# Substitutions in a minibinder against a DUF86 domain-containing protein

Target, a DUF86 domain-containing protein: MSRRPVRALLQDIVDYGEEAVATVADLDGDAILAERFREHAVLRTVQIVGEASAQILQVRPQGIEGLALRDAAGLRNILVHGYAKARMDRVVIIVRRDVVALVNAAKAALATGEDYE

Starting binder: MTLKEMDKKVEKIVKKLDKLEASDPEYKELHNALIDLYADYLVDHGSEAGGGSALAIKVRAKIMKAFLKTQKRLDKYEAELAKLGIPPN

Computed backbone of the complex, before any changes:
């Protein structure tokens, strides 16, 4: 079976999480929703982060210390299955706080050199 | 919203869902309420680094379990409508 290494999934969390943070910038949910391209970019990047988190949990059901992988995977689940546009204010809060924290924790995990397999 | 309040709210939503079919318009509305509740959980309690208190773990799991179950039922119902050429609710 050809599955992605956990370190590659951690790198995805860093790369796409940073993209999500940059896309949100200092905008509120209404400002993000005003531009369909920006709305789609935020949702896509957060979903990629959540999918990577879910895939790590498939390899490591115990997760990785310091990484809120289950919260990120859960967010991906609700976004994939039709999250209401009216809640972009919540997504912005989550990106600025929780995705930032996840990115930082993923960077720290990568810095250990462990393959987490 | 406190974790105890969220726990009570998800239980109330689940009890209502147990009495409904996926074809009921209220079913999709309650499903959307689970989405909102999960987002509220993340905003209010998600900074607990995925570990959280025992209550936080329980509430997160309850909301997600209910959401995934109802999403599966809605997906099945909407697929059945598509086979009949009927647009979803």
């Amino acid at each position: 079976m050809s599955r992605r290494p956990v370190r590659a999934l951690l790198q995805d969390i860093v790369d796409y999480g940073e993209e999500a943070v940059a896309t949100v910038a200092d905008l509120d949910g209404d400002a993000i929703l005003a531009e369909r391209f920006r709305e789609h970019a935020v949702l896509r990047t957060v979903q990629i982060v959540g999918e990577a988190s879910a895939q790590i949990l498939q390899v490591r059901p115990q997760g990785i210390e310091g990484l809120a992988l289950r919260d990120a995977a859960g967010l991906r689940n609700i976004l994939v299955h039709g999250y209401a546009k009216a809640r972009m204010d919540r997504v912005v809060i989550i990106v600025r706080r929780d995705v930032v924290a996840l990115v930082n924790a993923a960077k720290a995990a990568l810095a250990t050199g462990e393959d987490y397999e | 919203m406190t974790l105890k309040e969220m726990d009570k709210k998800v239980e109330k939503i689940v009890k209502k869902l147990d009495k409904l079919e996926a074809s009921d318009p209220e079913y999709k509305e309650l499903h959307n309420a689970l989405i909102d509740l999960y987002a509220d959980y993340l905003v209010d309690h998600g900074s607990e680094a995925g570990g959280g208190s025992a209550l936080a773990i329980k509430v997160r799991a309850k909301i997600m379990k209910a959401f995934l179950k109802t999403q599966k039922r809605l997906d099945k119902y909407e697929a059945e409508l598509a086979k009949l050429g009927i647009p979803p609710n």

All structures and binding effects described here come from computation, not measurement.

## 1. S47->R

Q: Binder loop residue S47 grazes target R97 and D98. Does S47->R give better predicted affinity than the starting design has?

A: No, far poorer predicted affinity. No reliable bound arrangement emerges, so contacts cannot explain it. A long, positive side chain may fit badly near target R97.

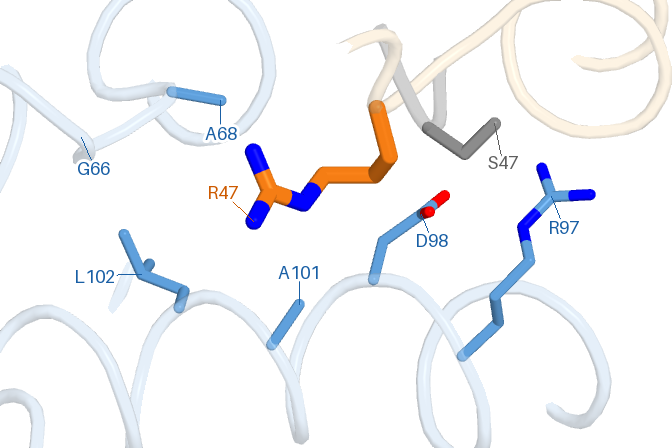
S47->R near target A68, R97 and D98, with the old side chain gray, the new one orange and target residues blue. Throughout, dashed lines are the polar contacts of just the one model drawn; some don't hold up in repeat predictions, and the text doesn't count them.

## 2. A39->L

Q: Binder A39, in helix 2, rests against target Y83. Could you say whether A39->L is favourable for binding?

A: Yes, it is predicted to be highly favourable. L39 lies against target R87 and R90, and binder N32, I35 and D36 gain contacts with these arginines. Leucine probably fills space along their hydrocarbon stems that alanine cannot reach. This variant becomes the running best.

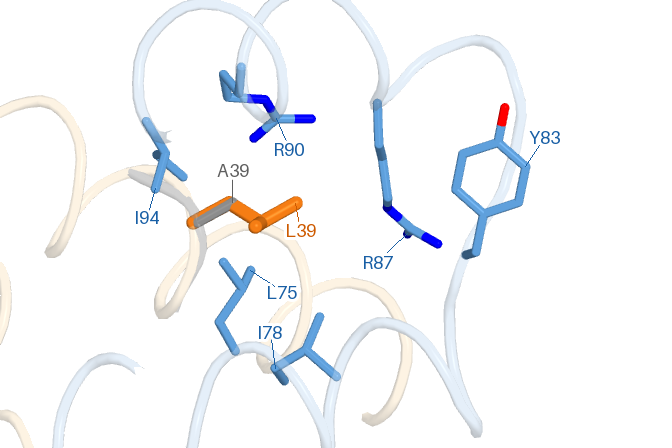
A39->L with target I78, Y83, R87 and R90.

## 3. I35->L + L39->S + E48->A

Q: Binder I35 touches target R87, L39 touches target R87 and R90, and loop residue E48 has no steady partner. Does the I35->L + L39->S + E48->A variant bind less or more avidly than the running best?

A: Far less avidly, by prediction, and the binder cannot be placed with confidence. Trading leucine for small, polar serine is a plausible cause, though the substitutions cannot be separated.

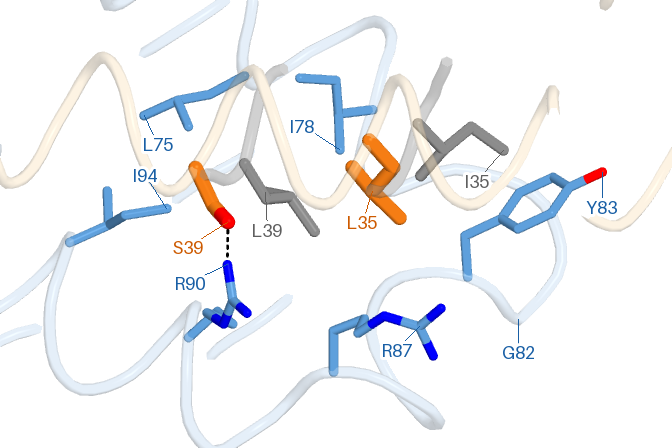
I35->L and L39->S with target I78, R87 and R90.

## 4. E11->D

Q: Binder E11, in helix 1, makes no lasting target contact. How does E11->D affect complex formation?

A: It is predicted to leave complex formation about unchanged. D11 also finds no partner, and a shorter acid away from the interface probably matters little. E11 stays.

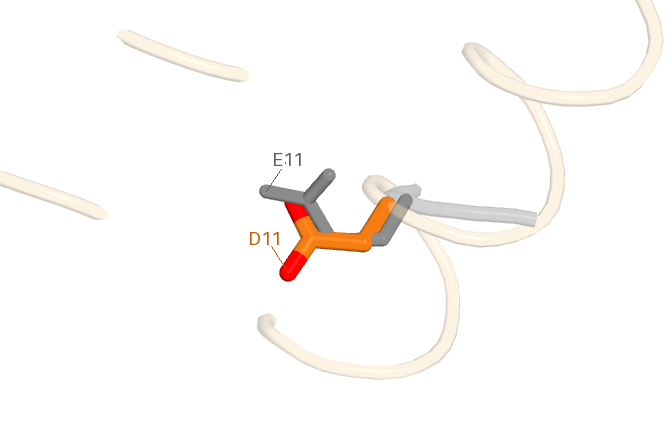
E11->D, with no target residue close enough to draw.

## 5. F67->W

Q: Binder F67, in helix 3, sits against target N77, I78 and H81. With F67->W, does the binder become less sticky toward the target?

A: Yes, it is modelled as less sticky. W67 keeps the same partners, but binder helix 2 trades some contacts with target R87 and R90 for contacts with Y83. The larger ring may shift how the binder sits.

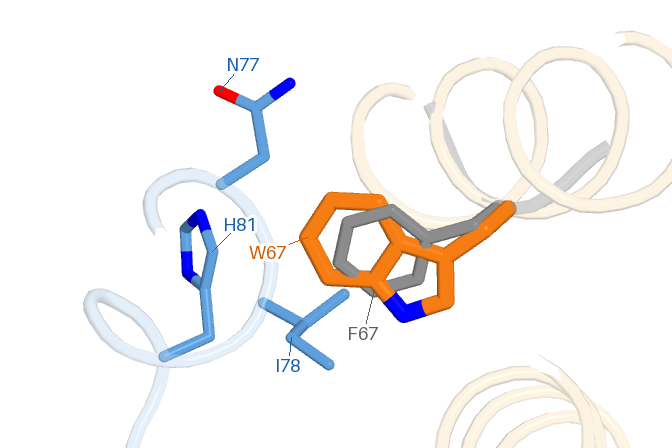
F67->W with target N77, I78 and H81.

## 6. S47->G + G50->N + L68->M

Q: In the binder loop, S47 grazes target A68, D71 and D98, while G50 skims target G66, L67 and A68. Binder L68, in helix 3, touches target N77. Does S47->G + G50->N + L68->M give better affinity than the running best has?

A: Yes, better predicted affinity. The G47 backbone hydrogen-bonds to target D71, N50 bonds to target E65 and the G66 backbone, and M68 still meets target N77. Binder R60 loses its salt bridge to target D71. Glycine may help the loop settle, but no single substitution can take the credit. All three carry forward.

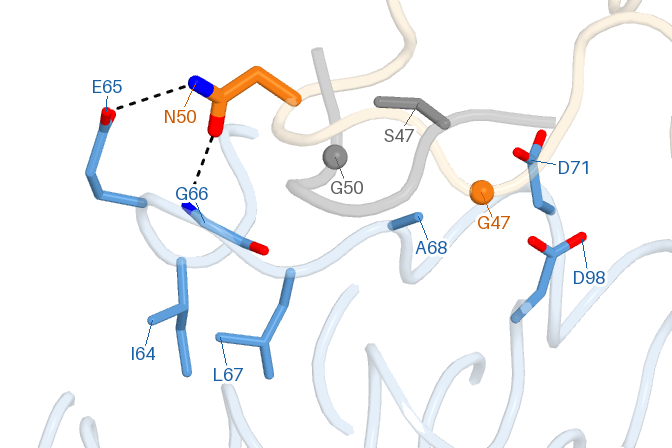
S47->G and G50->N with target E65, G66 and D71.

## 7. I35->Y + G46->K + Q71->I

Q: Binder I35 contacts target I78, G82 and R87, loop residue G46 brushes target D71, R97 and D98, and Q71 in helix 3 meets target H81. Is I35->Y + G46->K + Q71->I favourable for binding?

A: No, it is predicted to be very unfavourable. K46 forms salt bridges with target D71 and D98, Y35 reaches target A84 and A86, and I71 adds target Y83. However, binder D36 loses its bonds to target R90, and binder L39 leaves target I78. Disturbing helix 2 may outweigh the new charge pairs.

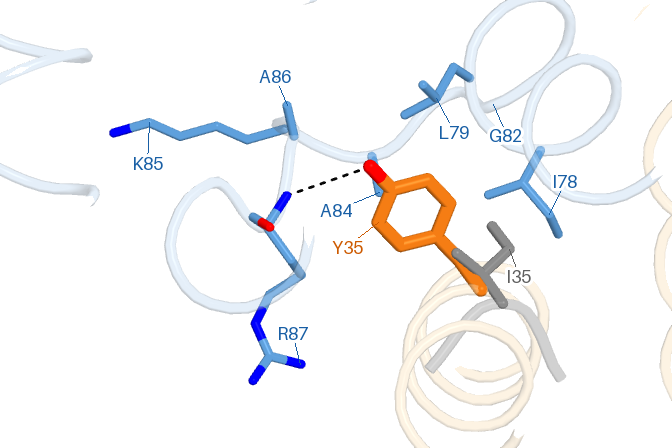
I35->Y with target I78, A84, A86 and R87.

## 8. Y41->A

Q: Binder Y41, in helix 2, hydrogen-bonds to target D71. Does the Y41->A variant bind less or more avidly than the running best?

A: About equally avidly, as computed. A41 has no steady partner, while binder H31, N32 and I35 gain contacts around target H81 and Y83. The lost bond may be minor or compensated. Y41 stays.

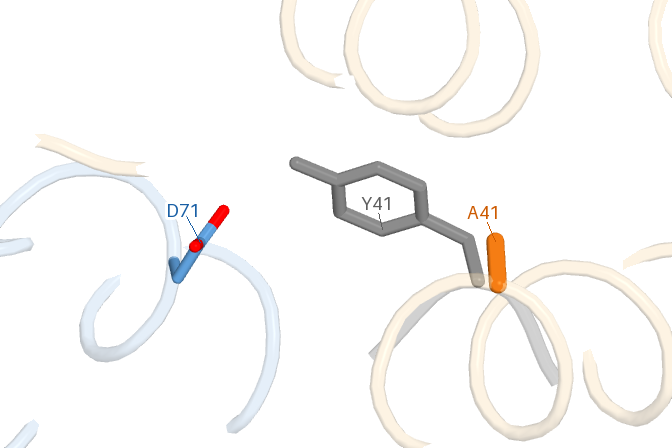
Y41->A with target D71.

## 9. D36->Y + V43->K + E48->N

Q: In binder helix 2, D36 forms salt bridges with target R87 and R90, and V43 nestles against target R90, I93 and I94. Binder E48 grazes target A68 and D71. What does D36->Y + V43->K + E48->N do to complex formation?

A: Complex formation is predicted to be strongly disfavoured. Y36 touches target R87 without either salt bridge. K43 loses target I94 and puts a positive charge beside target R90, while N48 remains peripheral. Removing an acid and adding a base probably both suit this arginine-rich patch poorly.

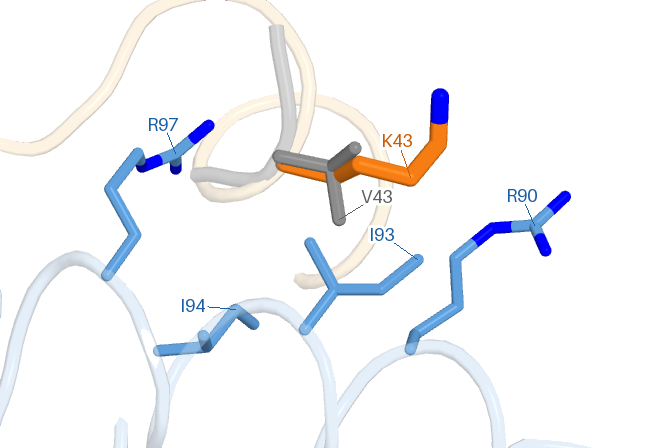
V43->K with target R90, I93, I94 and R97.

## 10. L42->Y

Q: Binder L42, in helix 2, lies against target D71, L75 and I94, and its backbone bonds to target R97. With L42->Y, does the binder become less sticky?

A: No, it is predicted to be about equally sticky. Y42 keeps those partners, adds target A72 and D98, and bonds to the A72 backbone. Contacts lost at binder I35 and D36 may offset the gains. L42 stays.

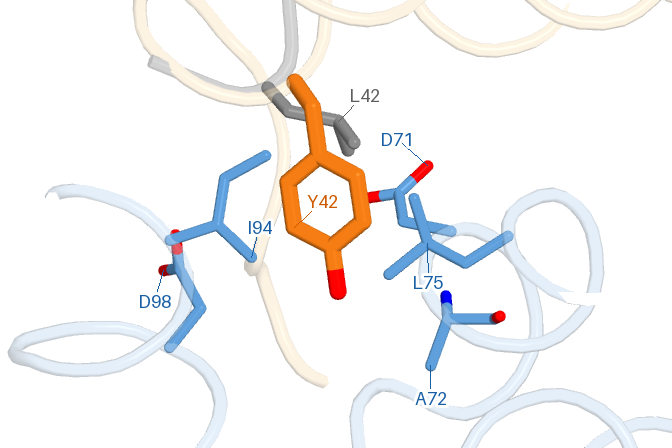
L42->Y with target D71, A72, L75, I94 and D98.

## 11. Y38->L + D40->W + M68->N

Q: In binder helix 2, Y38 covers target G74 and I78, and D40 pairs with target R90. Binder M68 touches target N77. Does Y38->L + D40->W + M68->N give better affinity than the running best has?

A: No, far poorer predicted affinity. L38 keeps only target I78, W40 cannot form the salt bridge, and N68 hardly reaches target N77. Lost packing and lost charge pairing may both contribute.

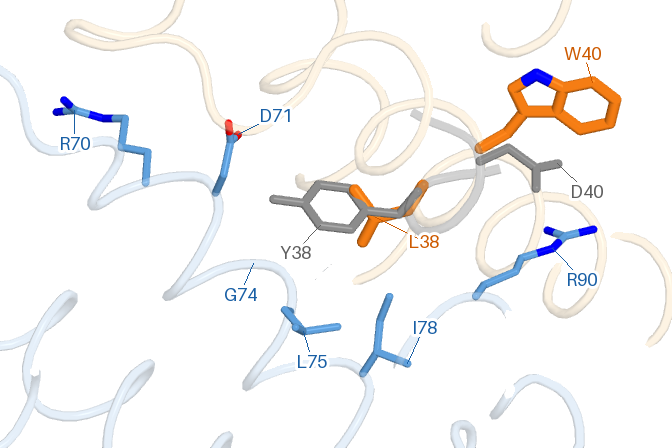
Y38->L and D40->W with target G74, I78 and R90.

## 12. I35->Y + G46->N + F67->N

Q: Binder I35 meets target I78, G82 and R87, G46 skims target D71, R97 and D98, and F67 covers target N77, I78 and H81. Could you say whether I35->Y + G46->N + F67->N favours binding?

A: No, it is computed to be very unfavourable. Y35 keeps only target I78, N46 settles against target D98, and N67 loses steady contact. Binder D36 also loses its bonds to target R90. Removing the phenyl ring is one likely cost, though it is not isolated here.

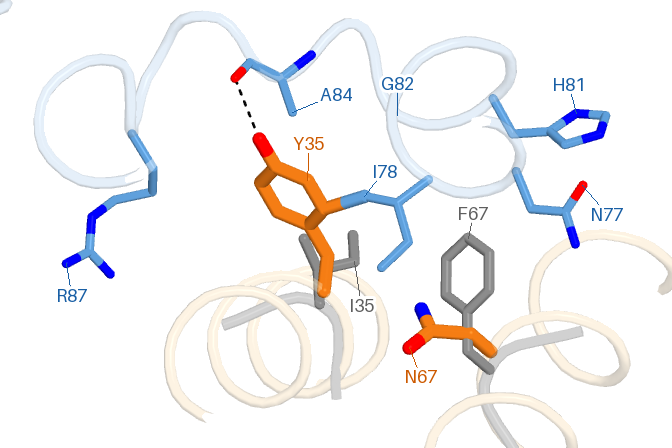
I35->Y and F67->N with target N77, I78, H81 and R87.

## 13. G47->P + E48->Q + Q71->N

Q: The binder's G47 backbone bonds to target D71, E48 brushes target A68 and D71, and binder Q71 touches target H81. Does the G47->P + E48->Q + Q71->N variant bind less or more avidly than the running best?

A: Less avidly, by prediction. P47 rests on target D98, Q48 takes over the backbone bond to target D71, and N71 bonds to target H81. Binder N50 loses target E65. Rigid proline may constrain the loop, but the cause is uncertain.

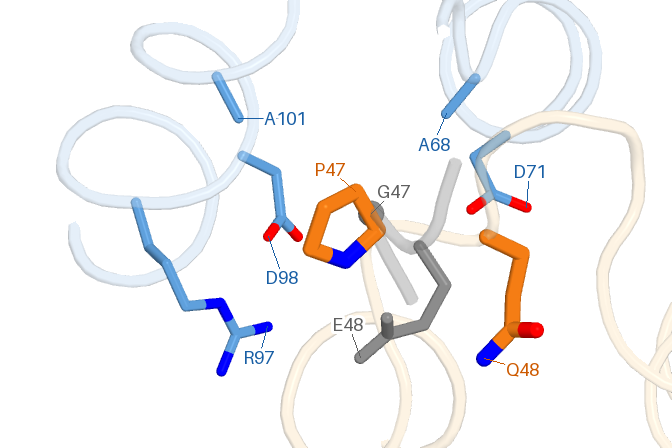
G47->P and E48->Q with target A68, D71 and D98.

## 14. V43->Y + E48->W + Q71->N

Q: Binder V43 fits against target R90, I93 and I94, E48 grazes target A68 and D71, and Q71 meets target H81. How does V43->Y + E48->W + Q71->N affect complex formation?

A: Complex formation is predicted to be strongly disfavoured. Y43 loses target R90 and I94, W48 has no steady partner, and N71 bonds to target H81. Binder D36 loses its salt bridge to target R90. Tyrosine may be too bulky for valine's place, although the other substitutions could contribute.

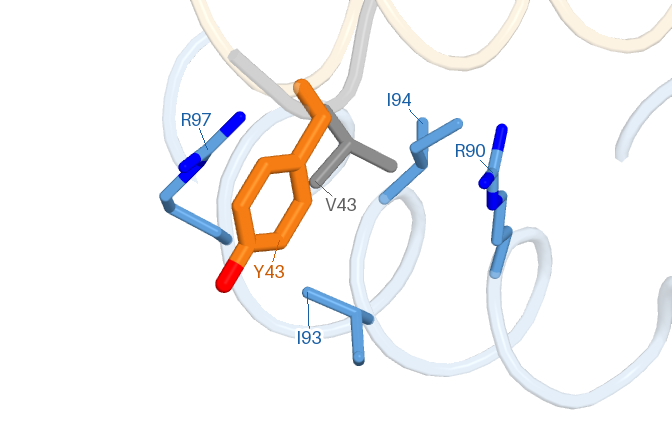
V43->Y with target R90, I93, I94 and R97.

## 15. Q71->L

Q: Binder Q71 leans on target H81. With Q71->L, does the binder become less sticky toward the target?

A: Yes, it is predicted to be less sticky. L71 still touches target H81, so the contacts do not explain the decline. Glutamine stays.

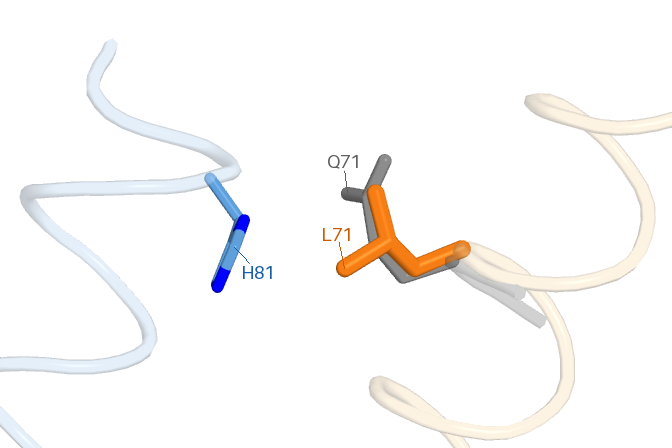
Q71->L with target H81.

## 16. N50->A

Q: Binder N50 hydrogen-bonds to target E65 and the G66 backbone. Does N50->A give better affinity than the running best has?

A: Yes, better predicted affinity. A50 gives up both bonds and tucks against target A68, while binder L42, A49 and M64 lose contacts. A small nonpolar group may fit better than an amide, which must shed water to make its bonds. This substitution is kept.

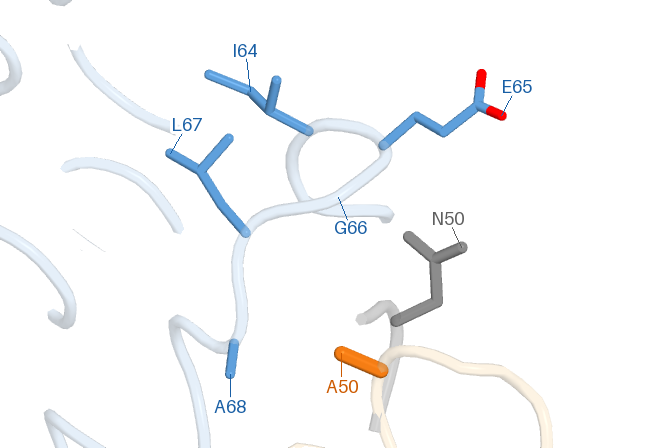
N50->A with target E65, G66 and A68.

## The overall best design

The best design carries A39->L + S47->G + G50->A + L68->M and is predicted to bind far better than the start, with a confidently modelled interface.

Final binder: MTLKEMDKKVEKIVKKLDKLEASDPEYKELHNALIDLYLDYLVDHGGEAAGGSALAIKVRAKIMKAFMKTQKRLDKYEAELAKLGIPPN

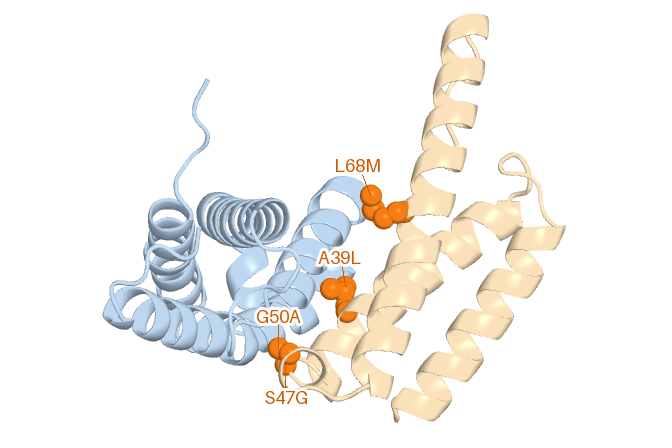
The final complex, with the target pale blue, the binder pale orange and side chains that differ from the start as orange spheres.

## What this target wants from a binder

The predictions favour a binder helix 2 that combines nonpolar packing with acidic side chains. Leucine at 39, against target I78, R87 and R90, gives the clearest single gain. Binder I35 and Y38 also cover target I78, compact V43 meets target I93 and I94, and D36 and D40 pair with the target's arginine patch. Binder position 42 accepts leucine or tyrosine, and Y41 appears dispensable.

In binder helix 3, the predictions prefer phenylalanine to tryptophan at 67 and glutamine to leucine at 71, both beside target H81. In the loop they favour small residues, with alanine beating asparagine at 50. Binder G47 and M68 are supported only as part of a combination.

The combined variants suggest avoiding positive charge near target R90, loss of the helix 2 acids, and bulky rings at binder 35 or 43. Arginine at binder 47 fares badly even alone. Added hydrogen bonds or salt bridges do not by themselves ensure better predicted binding.